Shaping a helical minibinder against a DUF1667 domain-containing protein

An exposed β-strand poses a mixed chemical problem. Its backbone and hydroxyl groups need hydrogen-bond partners once water is displaced, while the nonpolar side chains around it favor close packing. The site on our target, a DUF1667 domain-containing protein from Bacillota, has such a strand beside a lysine-rich helix, so charge enters the problem too. All structures here are computed, and every verdict on binding comes from a prediction rather than a measurement.

The target sequence is: MKLTCIVCPLGCDIEIEEDDGKILNISGYNCPRGKLFAQTEFFNPQRMVTTIVSLDGADHPYLPVISDGEVPKKKLKHCIELLKTTRVQAPVTMGDIVLENILDTGINIIAAKTATLEK

The starting binder, 92 residues long, is: SSELIRRFERIFREGFRLLDRFRRSKDKKRVHLEIELFLLSEMIDNYPRLISKDDYNEASLLWQDADLEYESLLRTLRRIFRIFFRAIRRRQ

Predicted structure:
């Protein structure tokens, strides 16, 4: 498993040697935070949620949305499936909460763009 | 039409320019996010009603499920642009 470290400016190329769900070795990091990043990415990767939701009353049928924090990657499919059925009424301002506490993560989904009412 | 294709080529080039920035960026998760938001916003704005919700959702899941590694993101971005191009061509 190959990763680019994201926790410091060096952007270390990290390699994880693994077997049957276990880490055998981690190499290429230059600080303890880089090792911790690699362990977290291997066992419980975290991601921002970005997708579209249905938008009513605007010139376009969809609104881009983003989470206000990271969720476990294993929950991404369920998050996107829930947001597939979510509807927003224009007008909406960037940053407005679209869905609170998605899947009990403590993370909100917010509008990534302002959408005005259709004329 | 040739205008829709020219717009797609512009978005395509900018998407890969952003991905090259991922390689050099100090904040790679931010660039990863910026690429997704760029794609969603540009496709919504330039191809209203030509790309289905299912195609957007597939693209979003592919991008966010990818390993945070340049070669993985490169392959994934090419696949996403293929999804969008097919969707646009089907509706013309």
């Amino acid at each position: 498993m190959k990763l680019t470290c994201i926790v410091c400016p060096l952007g270390c190329d990290i390699e994880i040697e693994e077997d049957d769900g276990k880490i055998l070795n981690i190499s290429g990091y230059n600080c303890p935070r880089g090792k911790l990043f690699a362990q977290t990415e291997f066992f419980n990767p975290q991601r921002m949620v970005t997708t579209i939701v249905s938008l009513d009353g605007a010139d376009h049928p969809y609104l881009p949305v983003i989470s206000d924090g990271e969720v476990p990657k294993k929950k991404l499919k369920h998050c996107i499936e829930l947001l597939k059925t979510t509807r927003v009424q224009a007008p909406v301002t960037m940053g407005d909460i679209v869905l609170e506490n998605i899947l009990d993560t403590g993370i909100n989904i917010i509008a990534a763009k302002t959408a005005t009412l259709e004329k | 039409s040739s205008e829709l294709i020219r717009r797609f080529e512009r978005i395509f080039r900018e998407g890969f320019r952003l991905l090259d920035r991922f390689r050099r960026s100090k904040d790679k998760k931010r660039v990863h996010l910026e690429i997704e938001l760029f794609l969603l916003s540009e496709m919504i704005d330039n191809y209203p009603r030509l790309i289905s919700k299912d195609d957007y959702n597939e693209a979003s899941l592919l991008w966010q499920d990818a390993d945070l590694e340049y070669e993985s993101l490169l392959r994934t971005l090419r696949r996403i642009f293929r999804i969008f191009f097919r969707a646009i061509r089907r509706r013309q």

The binder lays its second and third helices along target Thr50, Thr51 and Ile52. Each trial makes a few swaps in the parent sequence, meaning the best binder so far, and is judged against it. Swapped residues always belong to the binder.

The first trial puts tryptophan in place of Lys29 and glutamate in place of Leu61. Lys29, in helix 2, touches target Ile6 and forms a salt bridge with target Glu70. Leu61, in helix 3, rests against target Leu76, Lys77 and Ile80. The predicted affinity, set against the parent sequence, comes out behind. Tryptophan adds contact with target Arg47 and Met48 but gives up the salt bridge, and glutamate keeps only target Ile80. Either the lost ion pair or the charge on a nonpolar patch could be responsible.

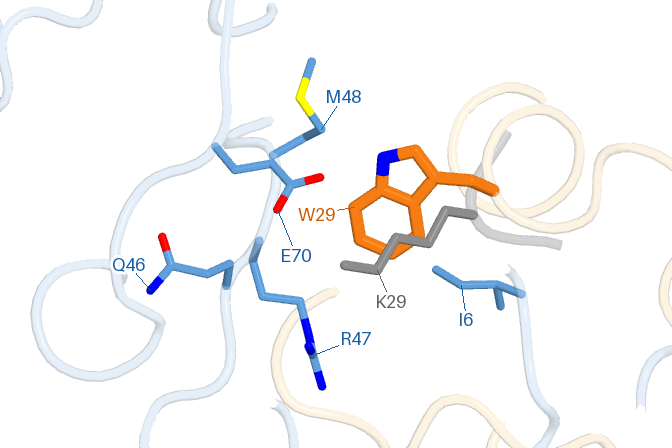
Tryptophan in place of Lys29 near target Ile6, Arg47, Met48 and Glu70, with the old side chain gray, the new one orange and target residues blue. The close-ups each come from a single predicted structure, whose polar contacts are dashed; the discussion ignores those that don't recur across predictions.

Trial 2 puts valine in place of Ile51, a loop residue grazing target Tyr62, and glutamine in place of Tyr56, which lies against target Ile52 and Tyr62 from helix 3. From what the model says, the pair likely has little effect on binding. Valine still grazes target Tyr62, while glutamine retains only target Ile52, suggesting that the aromatic contact is dispensable. The parent sequence stays.

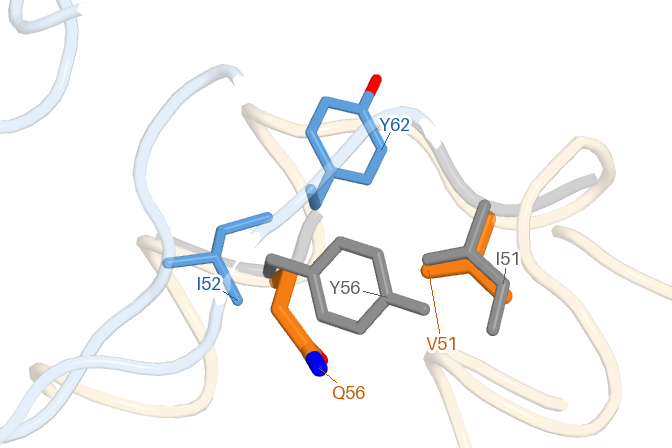
Glutamine in place of Tyr56 and valine in place of Ile51, beside target Ile52 and Tyr62.

Trial 3 puts methionine in place of Leu40, proline in place of Asp45 and aspartate in place of Asn57. In helix 2, Leu40 covers target Thr51 and Ile52, and Asp45 pairs with target Lys113. Asn57, in helix 3, hydrogen-bonds to target Thr51 and touches target Ile80. Should the binder carry these swaps, its affinity is expected to fall. Aspartate preserves the hydrogen bond, but methionine makes only glancing contact and proline loses the salt bridge. Binder Ser41 and Lys53 also lose hydrogen bonds. Looser packing and proline's poor fit to a helix are both plausible causes.

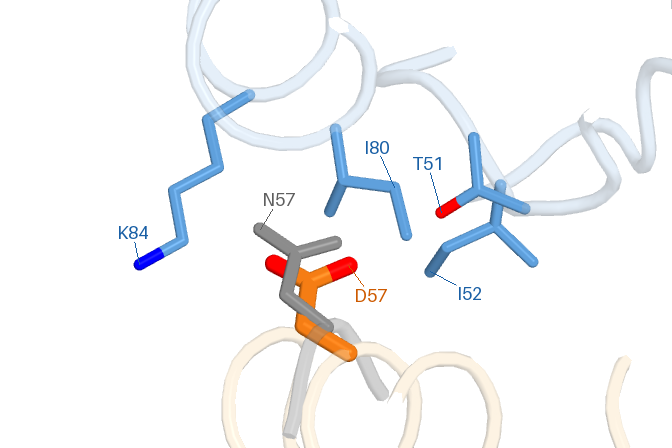
Aspartate in place of Asn57, with target Thr51, Ile52, Ile80 and Lys84.

Trial 4 puts isoleucine in place of Lys29, the partner of target Glu70, and asparagine in place of Asp67, a loop residue brushing target Arg47 and Lys73. Predicted affinity comes out about even, and neither swap is kept. Isoleucine holds only target Ile6, while binder Leu68 gains backbone hydrogen bonding to target Thr4. The salt bridge may be worth little, or the new loop contacts may offset its loss.

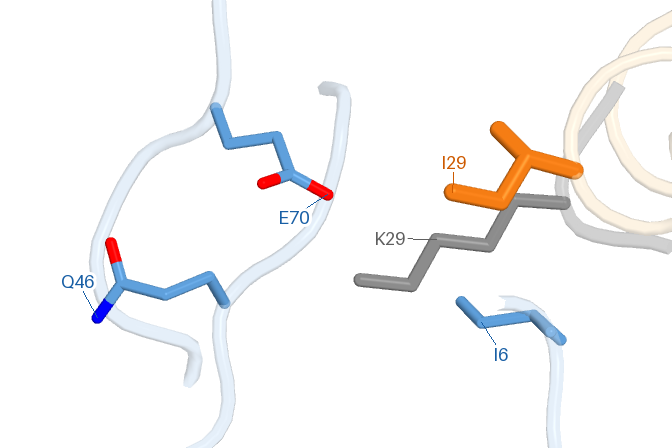
Isoleucine in place of Lys29, with target Ile6, Gln46 and Glu70.

Trial 5 puts tyrosine in place of Phe22 in helix 1, arginine in place of Lys29, and alanine in place of Leu50 in a loop. Of the old residues, only Lys29 has steady partners, target Ile6 and Glu70. The model says this combination likely diminishes binding. Arginine keeps both partners, tyrosine skims target Thr4 and Ile6, and alanine stays out of contact. Elsewhere, binder Leu33 leaves target Ile66 and binder Ser41 loses its bond to target Lys113. Contacts at the swapped positions do not explain the decline.

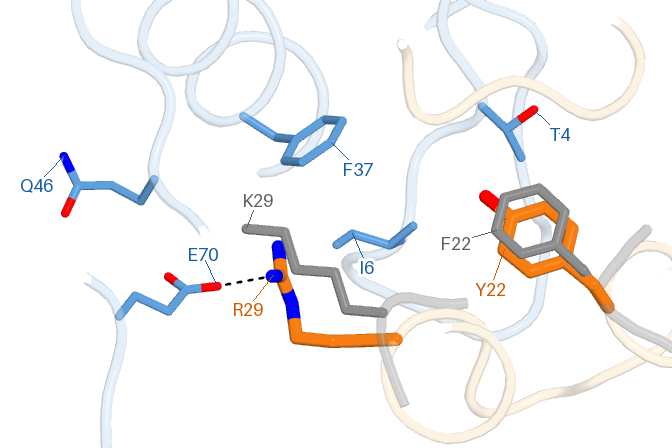
Arginine in place of Lys29 and tyrosine in place of Phe22, near target Thr4, Ile6 and Glu70.

Trial 6 puts alanine in place of Ile44, asparagine in place of Asp54 and phenylalanine in place of Leu61. Ile44, in helix 2, nestles against target His60, Tyr62 and Pro64. In helix 3, Asp54 pairs with target Lys84, and Leu61 meets the target helix. With these swaps, affinity is predicted to fall. Phenylalanine keeps leucine's partners, but alanine scarcely reaches target His60, and asparagine reduces the salt bridge to a hydrogen bond. Lost nonpolar bulk and lost charge may both contribute.

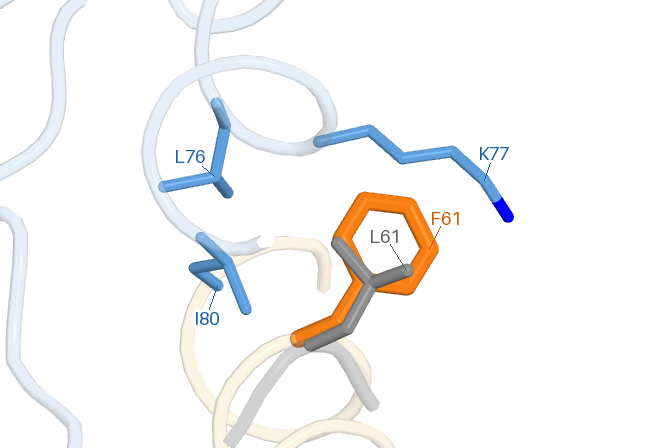
Phenylalanine in place of Leu61, with target Leu76, Lys77 and Ile80.

Trial 7 puts valine in place of Arg49, methionine in place of Ser60 and leucine in place of Gln64. Arg49, in a loop, hydrogen-bonds to the backbone of target Asp59. Ser60 and Gln64, in helix 3, both bond to the backbone of target Thr50. The computed affinity comes out far behind that of the parent sequence. No reliable bound arrangement emerges, so the new contacts are unknown. None of the replacement side chains can readily make those bonds, which may leave target backbone groups unsatisfied.

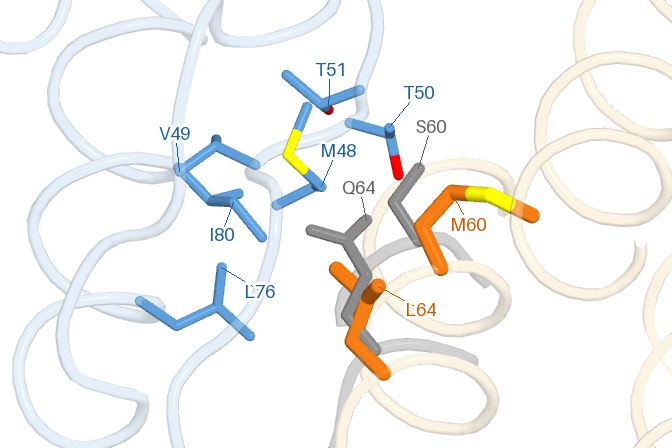
Leucine in place of Gln64 and methionine in place of Ser60, with target Val49, Thr50, Thr51 and Leu76.

Trial 8 puts arginine in place of Lys29, glutamate in place of Pro48 and lysine in place of Asp65. Lys29 pairs with target Glu70, the loop residue Pro48 grazes target His60, and Asp65 meets target Lys73 at the end of helix 3. According to the model, these swaps likely diminish binding greatly. The binder cannot be placed with confidence. Repulsion between lysines is one possible cause, and a loop loosened by losing proline is another.

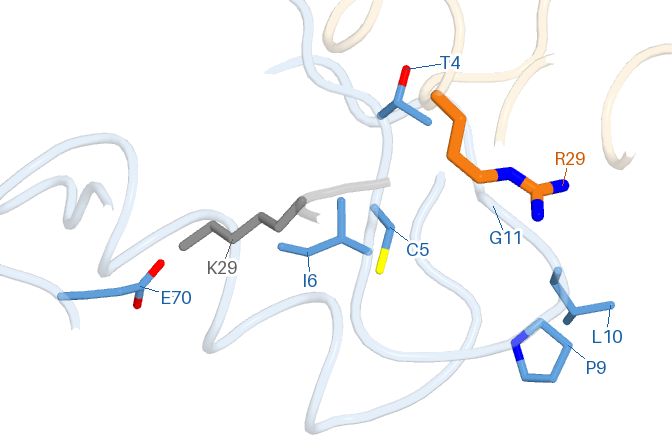
Arginine in place of Lys29, with the variant laid onto the parent's pose near target Ile6, Pro9 and Glu70.

Trial 9 puts threonine in place of Lys28, which touches target Thr4 from helix 2, and glutamate in place of Asn57, the hydrogen-bond partner of target Thr51. Should the binder carry both, its predicted affinity holds roughly steady, so the parent sequence stays. Threonine adds contact with target Ile6. Glutamate trades the hydrogen bond for a salt bridge to target Lys84 but also approaches target Glu81, so gains and losses may cancel.

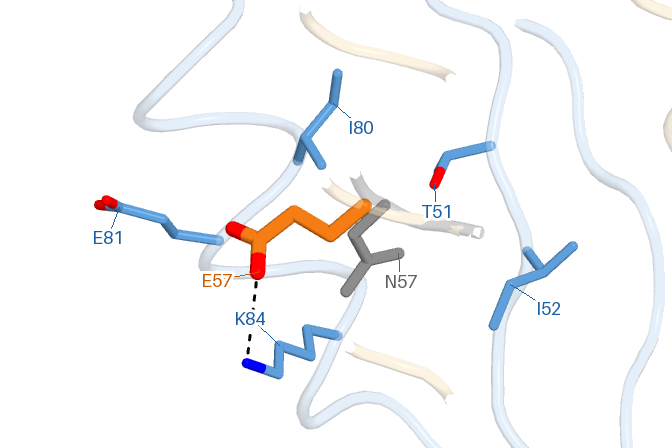
Glutamate in place of Asn57, with target Thr51, Ile80, Glu81 and Lys84.

Trial 10 puts proline in place of Leu37, which meets target Thr50 from helix 2, and arginine in place of Leu68, a loop residue against target Arg47. Modelled affinity comes out about level, and the swaps are set aside. Proline keeps the contact and seems tolerated despite its tendency to disturb helices. Arginine forms salt bridges with target Glu41 and Glu70, perhaps offset by repulsion from target Arg47.

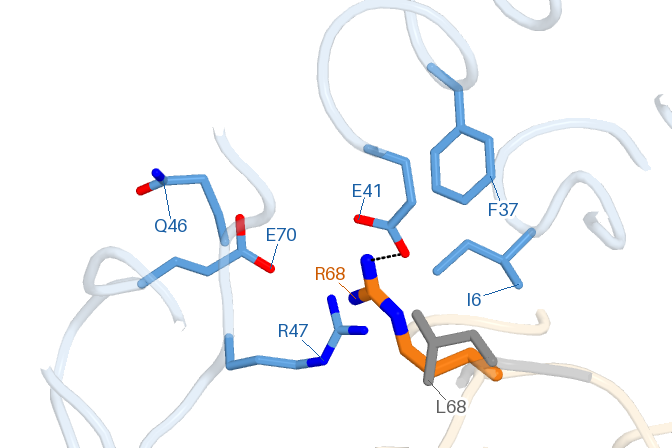
Arginine in place of Leu68, with target Ile6, Glu41, Arg47 and Glu70.

Trial 11 puts alanine in place of Pro48, serine in place of Asp65 and glutamate in place of Asp67. Asp65 lies against target Lys73, while the two loop residues make only light contact. The model indicates that binding is likely much diminished, and it offers no dependable complex. No positive charge is added this time, so repulsion between lysines cannot explain both this result and trial 8. Both remove Pro48 and Asp65, suggesting that at least one of them matters.

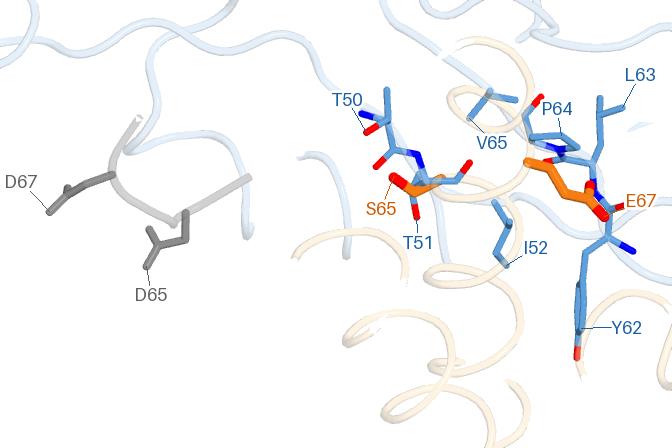
Serine in place of Asp65 and glutamate in place of Asp67, with the variant laid onto the parent's pose and target Thr50, Ile52 and Tyr62 drawn.

Trial 12 puts alanine in place of Lys28, phenylalanine in place of Lys29 and arginine in place of Asn57. The lysines touch target Thr4, Ile6 and Glu70, and Asn57 bonds to target Thr51. With all three swaps, affinity is expected to drop. Alanine and phenylalanine both meet target Ile6, but the salt bridge is gone. Arginine lies against target Ile80 and Lys84 without the hydrogen bond, and binder Leu40 leaves target Ile52. The new packing apparently does not repay these losses.

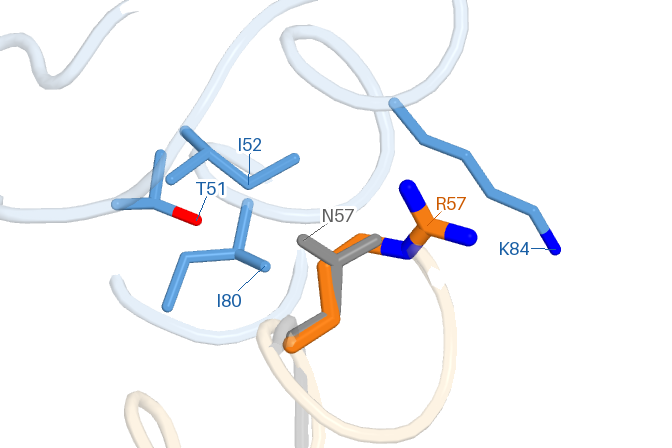
Arginine in place of Asn57, with target Thr51, Ile52, Ile80 and Lys84.

Trial 13 puts threonine in place of Leu33, histidine in place of Asn57 and serine in place of Leu68. Leu33, in helix 2, touches target Met48 and Ile66, Asn57 meets target Thr51 and Ile80, and Leu68 leans on target Arg47. The predicted affinity comes out ahead, and this variant becomes the parent sequence. Threonine keeps both partners, while serine only brushes target Arg47. Histidine lies against target Ile80 and Lys84, and binder Ser60 takes up hydrogen bonding to target Thr51. A compact polar ring may suit this spot between strand and helix, although no swap is tested alone.

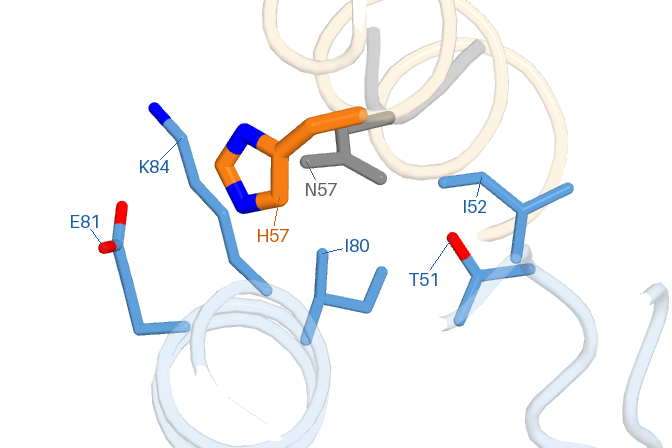
Histidine in place of Asn57, with target Thr51, Ile52, Ile80 and Lys84.

Trial 14 puts phenylalanine in place of the new Thr33, which touches target Met48 and Ile66, and asparagine in place of Glu36, which meets target Thr50 from helix 2. From what the model says, the pair likely weakens binding. Asparagine gains a bond to the backbone of target Thr50, but phenylalanine loses target Met48. Binder Leu37 and Ser41 also lose contacts, so the bulky ring may be nudging helix 2 out of position.

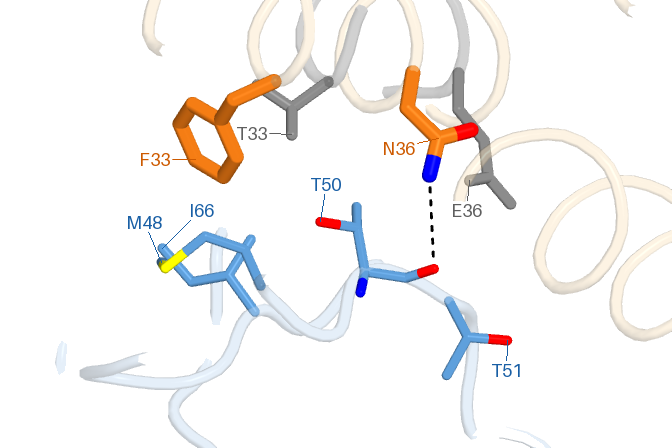
Phenylalanine in place of Thr33 and asparagine in place of Glu36, with target Met48, Thr50 and Ile66.

Trial 15 puts tyrosine in place of Lys26, aspartate in place of Glu36 and serine in place of Ala66. In this parent, the loop residues Lys26 and Ala66 lightly touch target Pro9 and Arg47 respectively, and Glu36 rests on target Thr50. Should the binder carry these swaps, its affinity is predicted to hold about steady, and none is kept. Tyrosine settles against target Pro9, aspartate hydrogen-bonds to target Thr50, and serine has no lasting contact. The added contacts may merely replace interactions with water.

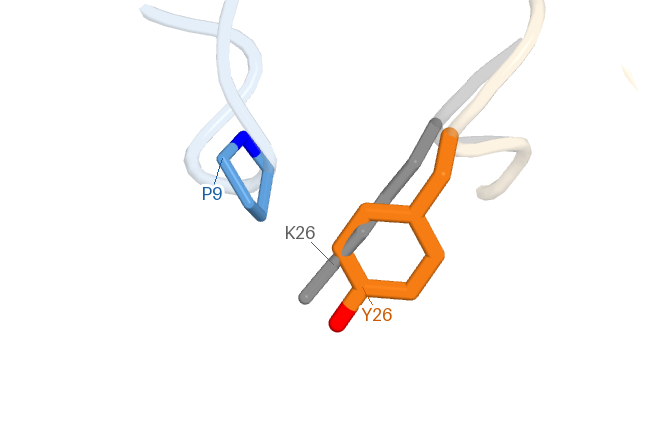
Tyrosine in place of Lys26 beside target Pro9, with the old binder laid onto the new pose.

Trial 16 puts phenylalanine in place of Glu36, still against target Thr50, and aspartate in place of Gln64, which in this parent touches only target Leu76. The computed affinity comes out ahead, and both swaps are carried forward. Phenylalanine covers target Thr50, while aspartate bonds to that residue's backbone and contacts target Val49 and Leu76. Binder Asp67 gains a salt bridge with target Arg47, though it also nears target Glu41. Nonpolar cover and a restored backbone bond could each help, but their shares cannot be separated.

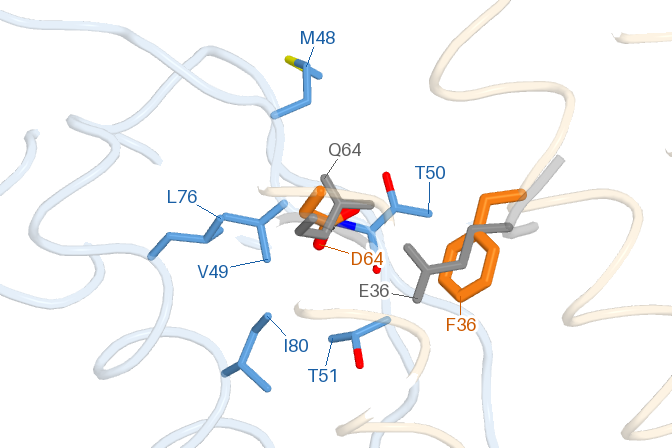
Aspartate in place of Gln64 and phenylalanine in place of Glu36, with target Val49, Thr50 and Leu76.

The best design therefore carries Thr33, Phe36, His57, Asp64 and Ser68. It is predicted to bind far better than the start, and its interface is modelled with confidence.

Its sequence is: SSELIRRFERIFREGFRLLDRFRRSKDKKRVHTEIFLFLLSEMIDNYPRLISKDDYHEASLLWDDADSEYESLLRTLRRIFRIFFRAIRRRQ

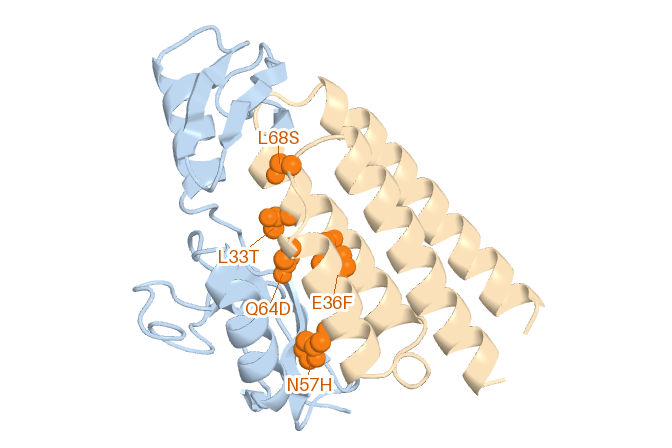
The whole final complex, with the target pale blue, the binder pale orange and side chains that differ from the start as orange spheres.

The predictions favor a nonpolar face on helix 2, with binder Phe36, Leu37 and Leu40 over the target's central strand and Ile44 against target His60, Tyr62 and Pro64. On helix 3 they favor polar side chains that hydrogen-bond to that strand, as binder His57, Ser60 and Asp64 do, with Leu61 covering the target helix. Around this core, binder Asp45, Asp54, Asp65 and Asp67 pair with target Lys113, Lys84, Lys73 and Arg47 respectively. Binder positions 26, 37, 56 and 68 appear more forgiving.

The predictions disfavor combinations that make binder positions 60 and 64 nonpolar, remove Pro48 and Asp65 together, shrink Ile44, put proline at 45 or a charge at 61, or place large rings at 29 or 33. Because the swaps always come in groups, each of these preferences remains an inference.